# A minibinder for a flavodoxin-like protein, one mutation at a time

The target is a flavodoxin-like domain-containing protein from unclassified Candidatus Micrarchaeota, and the sequence here may be just one domain of it. The binding site combines a largely helical stretch with neighboring loops.

Target: MKTLVAYYSLTGQTRALAEAIASRLDGGAVLDEIKPLKPYGRVTAYVFGRADVVNKKIIALSPAKRDASAFDALVLLTPIWASNFVPPIRAFVHSLPQGNGKPCVLCITYGGNYGSALDELPKLLEAKGYAVRAKIAVKNGEKIDEAIAKTAAALAAPVLENAFA

Starting binder, 87 residues: NSEYDEIGISLEQMFAQLRALTPEHRETVENIKRRVRAQFARAVAEGEDPEEFRDKISEDIDEELEEILDEEFIERVAEIVDDAVRQ

Predicted starting complex, target first:
Amino acid sequence: MKTLVAYYSLTGQTRALAEAIASRLDGGAVLDEIKPLKPYGRVTAYVFGRADVVNKKIIALSPAKRDASAFDALVLLTPIWASNFVPPIRAFVHSLPQGNGKPCVLCITYGGNYGSALDELPKLLEAKGYAVRAKIAVKNGEKIDEAIAKTAAALAAPVLENAFA
Amino acid sequence: NSEYDEIGISLEQMFAQLRALTPEHRETVENIKRRVRAQFARAVAEGEDPEEFRDKISEDIDEELEEILDEEFIERVAEIVDDAVRQ
């Protein structure tokens, strides 16, 4: 199973989780950082990033280095701004090719309230034909081992891996 | 609603928060605020593309704050971005 691990990160919390997941997935995984064409700044993201979340803005992204259609599975990671997933992730999902039942795992990293992010983001992916197998929330500063294990288990669900245990 | 109205509200909210959280830098924050208000007024008057203006002013503000403030303060401001989720 060839897995795309796509993420956006401003302060590095989400990147660290994405890197850890990609390094621990069986069968290999490829990291893909989602990059806005115009980057958010660490200070001004507080207001412009928040406004873009609330307005559900479809921002422009830098050209993708990876084609999601070339992968068997998707792991998508997002931080939380203004109680929801962030504009680079909305734009990425908007640009996704049809998933045709492709398995997907969603991970969020958050400090406080993540609102309806784990209801809204799965719906967008399902509308694109992705099969969301797990929705994982990781609070900033907490251990990530459980999130990594849940991600791997969710991606392996249609495989009879228990035959080896 | 015009895109410039949204940008203006966002900038005023940012400066209000910076003033409240960093009183030790009040003069610096006020000087940046004055310059940004002048740039905003000029951009509106000249009909500059609002998104292009927002992108440029954001880069300028972030760069200037990083030059004037130490790394510990920048980390505190980044924590404010995370805490905005709780508001």
């Amino acid at each position: 199973m060839k897995t795309l691990v796509a993420y956006y990160s401003l302060t590095g919390q989400t990147r660290a989780l994405a890197e850890a997941i990609a390094s621990r997935l069986d069968g290999g995984a490829v990291l893909d950082e989602i990059k806005p064409l115009k980057p958010y700044g660490r200070v001004t993201a507080y207001v412009f990033g928040r406004a873009d979340v609330v307005n559900k803005k479809i921002i422009a992204l830098s050209p993708a280095k990876r084609d999601a259609s070339a992968f068997d599975a998707l792991v998508l990671l997002t931080p939380i701004w203004a109680s929801n997933f962030v504009p680079p992730i909305r734009a990425f999902v908007h640009s996704l090719p049809q998933g045709n039942g492709k398995p997907c795992v969603l991970c969020i990293t958050y400090g406080g309230n993540y609102g309806s992010a784990l209801d809204e983001l799965p719906k967008l992916l399902e509308a694109k034909g992705y099969a969301v197998r797990a929705k994982i929330a990781v609070k900033n500063g907490e251990k990530i081992d459980e999130a990594i294990a849940k991600t791997a288990a969710a991606l392996a669900a249609p495989v009879l891996e228990n035959a080896f245990a | 609603n015009s895109e410039y109205d949204e940008i203006g509200i966002s900038l005023e909210q940012m400066f209000a928060q910076l003033r409240a959280l960093t009183p030790e830098h009040r003069e610096t924050v006020e000087n940046i605020k004055r310059r940004v208000r002048a740039q905003f007024a000029r951009a509106v008057a000249e009909g500059e593309d609002p998104e292009e203006f927002r992108d440029k002013i954001s880069e300028d503000i972030d760069e200037e704050l990083e030059e004037i403030l130490d790394e510990e303060f920048i980390e505190r401001v980044a924590e404010i971005v995370d805490d905005a989720v709780r508001q």

All structures here are computed, and each mutation's effect is inferred from how a model rates the predicted interface, so nothing is measured.

At the start, binder helices 1 and 3 lie against target T44, V47 and F48, while helix 4 meets target V43 and Y46. Each variant is compared with the template, meaning the leading design at that point. Mutations always refer to the binder.

## The C-terminal loop

Given A84F, the model would expect essentially unaltered binding. The alanine has no stable contact, while the phenylalanine reaches target Y46 and R50. An aromatic ring suits both partners, but contact made from a loop near the chain's end may be too peripheral to matter. The template keeps A84.

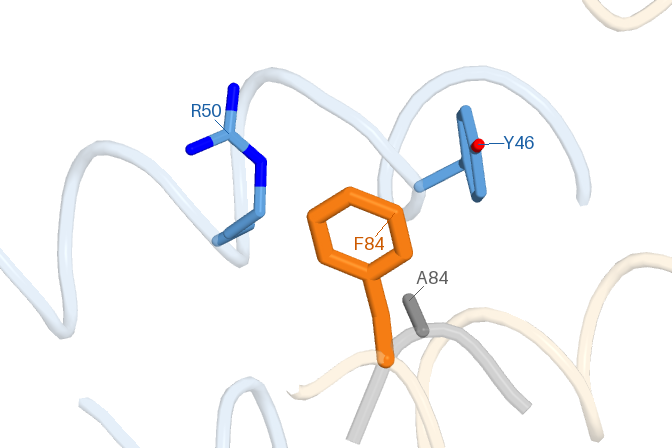
A84F with target Y46 and R50, showing the old side chain in gray, the new one in orange and target residues in blue. Dashes in these pictures mark polar contacts in a single prediction; the text goes by what most predictions agree on, which may be fewer bonds.

For the V85A variant, binding probably persists unchanged. The valine rests against target N113, whereas the alanine only grazes target R50. The binder also shifts, separating its S10 from target V47 and its M14 from target T44. The N113 contact looks dispensable, but the mutation brings no gain and is dropped.

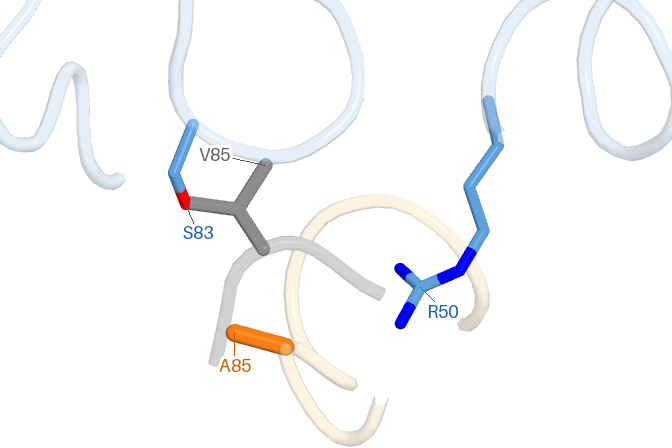
V85A with target R50 and S83, the old binder superimposed on the new pose.

## Around target V43 and Y46

What L65Y does to predicted binding is leave it about as is. Leucine and tyrosine on helix 3 both contact target V43. Elsewhere, binder E3 and E6 form salt bridges with target K57 and R50, respectively, though E3 also approaches the like-charged target D52. Binder S10 and L11 lose target F48, and M14 loses target T44. These changes may cancel out, and L65 stays.

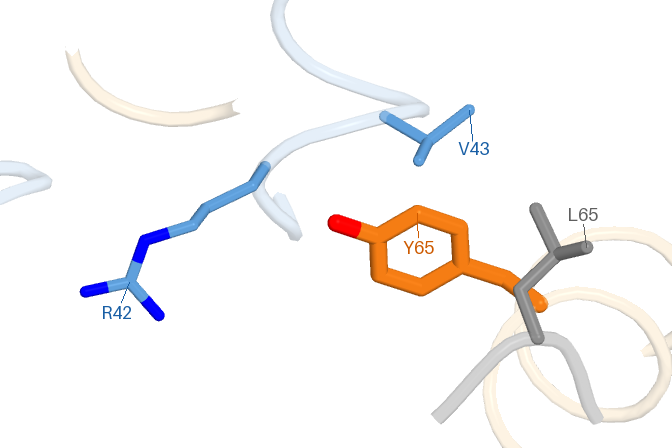
L65Y with target R42 and V43.

Here's what A78L does to this binder: it keeps predicted affinity about level. The helix 4 alanine merely brushes target T11, while the longer leucine reaches target Y46. Binder R86 picks up target N113, and M14 lets go of target T44. Extra hydrophobic bulk appears to fit without helping, so A78 remains.

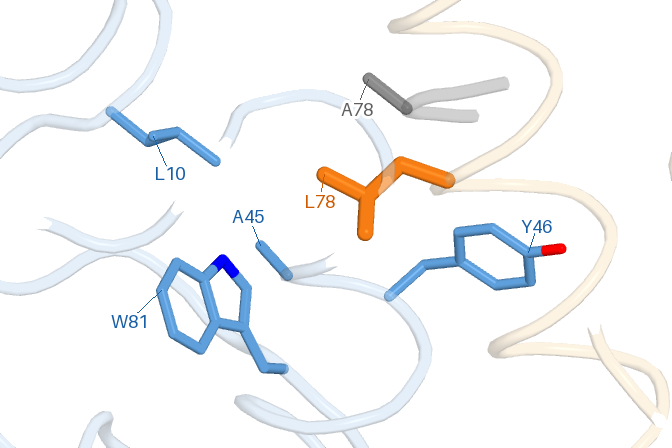
A78L with target L10, A45, Y46 and W81, the old binder superimposed on the new pose.

## Target F48 and its polar border

S10A is expected to leave binding much as it is. The helix 1 serine touches target V47 and F48, and alanine retains only F48. The hydroxyl seems to contribute little against these nonpolar side chains. The template is unchanged.

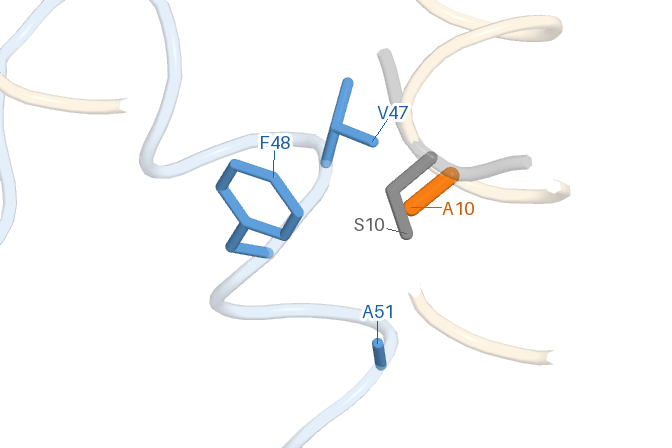
S10A with target V47, F48 and A51.

Given D55N, the model would expect much the same binding. The helix 3 aspartate lies against target K38, and the neutral asparagine hardly reaches it. Opposite charges might look important, but the original pair shows no salt bridge, which may explain the tolerance. D55 stays.

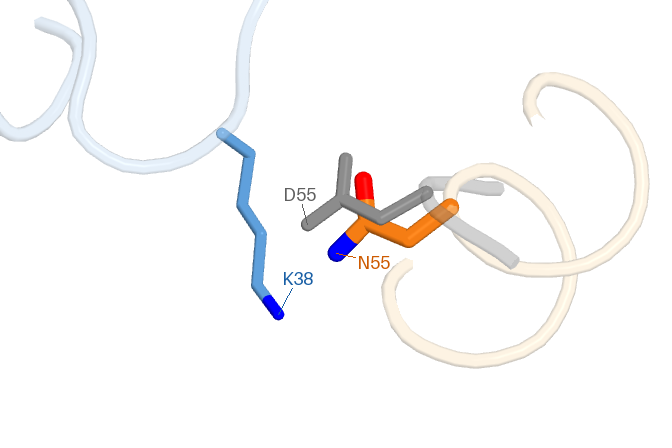
D55N with target K38.

For the E6I variant, binding probably holds steady. The helix 1 glutamate only skims target N55, while isoleucine finds a nonpolar partner in target A51. Target F48 gains binder I57 but loses binder S10. This looks like an even trade, and it is not carried forward.

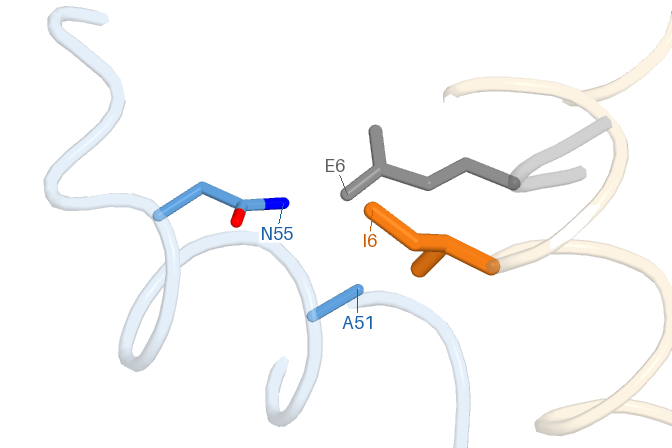
E6I with target A51 and N55.

What S10L does to binding, in the prediction, is strengthen it. Leucine contacts the same target residues as serine, V47 and F48, but offers them a larger, wholly nonpolar surface. Since alanine makes no difference here, the benefit probably comes from covering the patch more fully, beyond simply removing a hydroxyl. S10L joins the template.

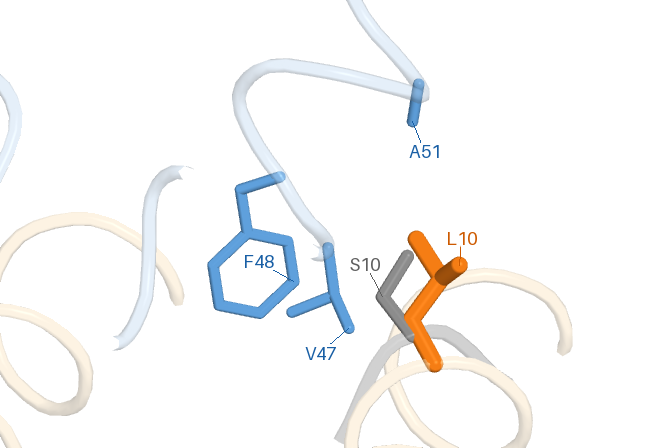
S10L with target V47, F48 and A51.

Here's what E6K does to this binder: it lowers predicted affinity. In the updated template, binder E6 hydrogen-bonds to target N55, while lysine finds no lasting partner. Binder V77 also loses target Y46. Either loss could contribute, so the cost cannot be pinned on the hydrogen bond alone. E6 is kept.

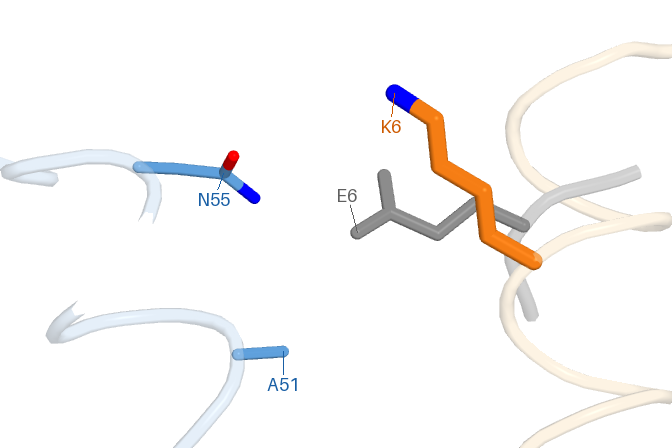
E6K with target A51 and N55.

## Target Y46, V47 and W81

V81R is expected to leave binding roughly as is. The helix 4 valine sits against target Y46 and W81. Arginine keeps both, plausibly using the nonpolar stem of its side chain, and adds target A45 and a backbone-to-backbone hydrogen bond with target A82. The backbone of binder I80 also bonds to target R50. The extra contacts bring no clear benefit, perhaps because a charge is costly to accommodate here. V81 stays.

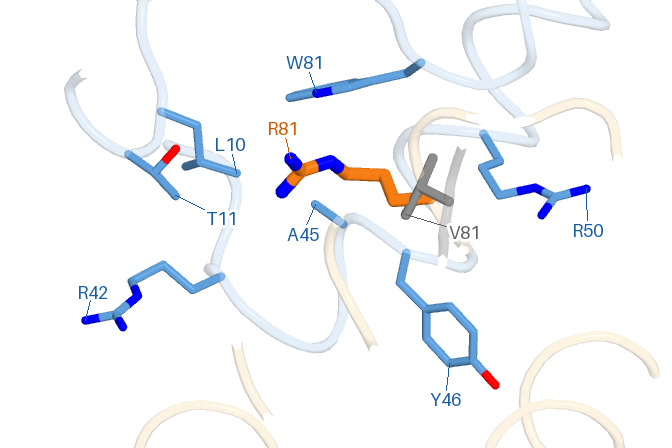
V81R with target L10, T11, R42, A45, Y46, R50 and W81.

Given M14L, the model would expect improved binding. Methionine on helix 1 touches target T44 and V47, while leucine keeps only V47, so the contacts alone don't explain the gain. Leucine is branched and less flexible, and may settle against the valine more snugly. The template now carries S10L and M14L.

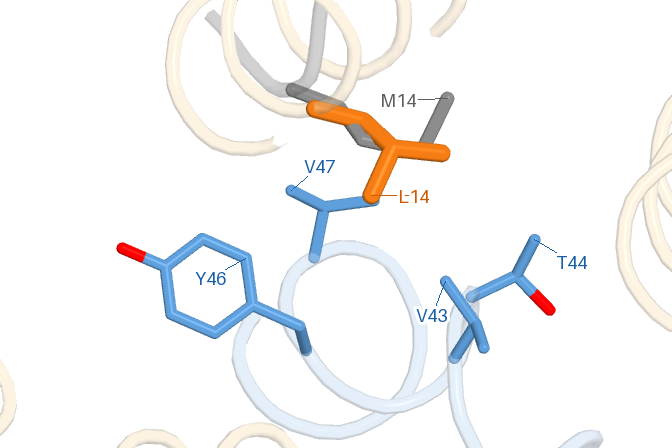
M14L with target V43, T44, Y46 and V47.

## Helix 4 against target T11 and R42

For the E75Q variant, binding probably improves. The glutamate has no consistent partner, whereas glutamine hydrogen-bonds to target R42 and the backbone of target T11. Binder E79 also comes to rest against T11. Glutamate might seem the natural match for arginine, but an amide can both donate and accept hydrogen bonds, which may suit this mixed setting better. E75Q is added to the template.

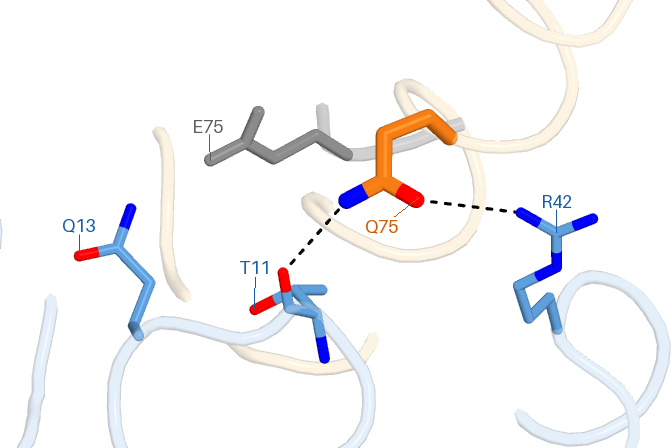
E75Q with target T11, Q13 and R42.

What V77F does to modelled binding is leave it about the same. Valine contacts target V43, and phenylalanine extends that to target Y46. Meanwhile, binder Q75 loses its bond to the target T11 backbone. The aromatic contact may offset that loss, or neither may matter much. V77 is retained.

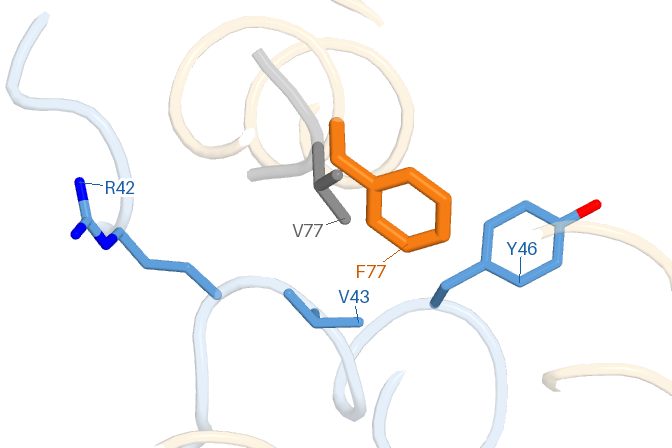
V77F with target R42, V43 and Y46.

Here's what I74T does to this binder: it reduces predicted affinity. Isoleucine nestles against target R42 and V43, while the smaller, polar threonine scarcely touches R42. Binder E71 loses its salt bridge to R42, and Q75 loses its bonds to R42 and the T11 backbone. A reasonable inference is that the isoleucine both covers nonpolar surface and positions the arginine for its polar partners. I74 stays.

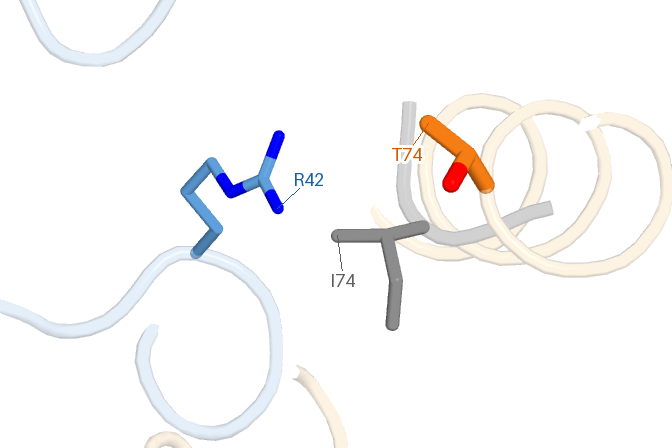
I74T with target R42, the old binder superimposed on the new pose.

## The rim at target N55

E6K, now made on the template containing M14L and E75Q, is expected to leave binding about as is. Lysine again gives up the hydrogen bond to target N55. Binder I7 loses target F48, and Q75 and E79 lose their contacts with target T11, while binder D82 gains a bond to the T11 backbone. The contacts don't clearly explain why this mutation costs less than before, but the N55 bond appears not to be essential. The template keeps E6.

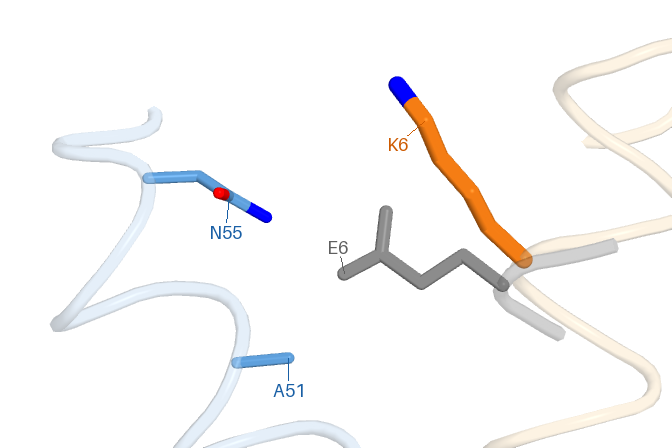
E6K with target A51 and N55.

## What this target wants from a binder

The best design overall carries S10L, M14L and E75Q. It is predicted to bind far better than the starting binder, with a confidently modelled interface.

Final binder: NSEYDEIGILLEQLFAQLRALTPEHRETVENIKRRVRAQFARAVAEGEDPEEFRDKISEDIDEELEEILDEEFIQRVAEIVDDAVRQ

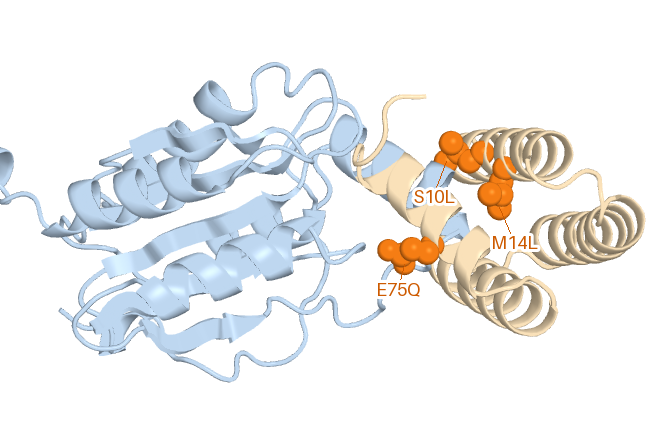
The final complex, with the target in pale blue, the binder in pale orange and side chains that differ from the start as orange spheres.

The predictions favor aliphatic side chains over target V43, V47 and F48. Leucine is preferred at binder positions 10 and 14, alongside I7, L11 and L18. Serine or alanine at position 10 seems too small.

Around target R42, they favor a sizable hydrophobe at binder position 74 and glutamine at 75, which also reaches the target T11 backbone. Binder E66 and E71 supply salt bridges to the arginine.

Other contacts look useful but are untested by mutation. Binder D62 hydrogen-bonds to target T44 and the V43 and T44 backbone, while binder E51 and R54 pair with target K57 and D52, respectively. Binder D82 bonds to target T11 and W81, and D83 to the backbone of target G111 and G112.

The predictions argue against a small polar residue at position 74 and, depending on the template, lysine at 6. They also give no reason to enlarge positions 65, 77, 78, 81 or 84, where bigger side chains often reach more of the target without improving expected binding.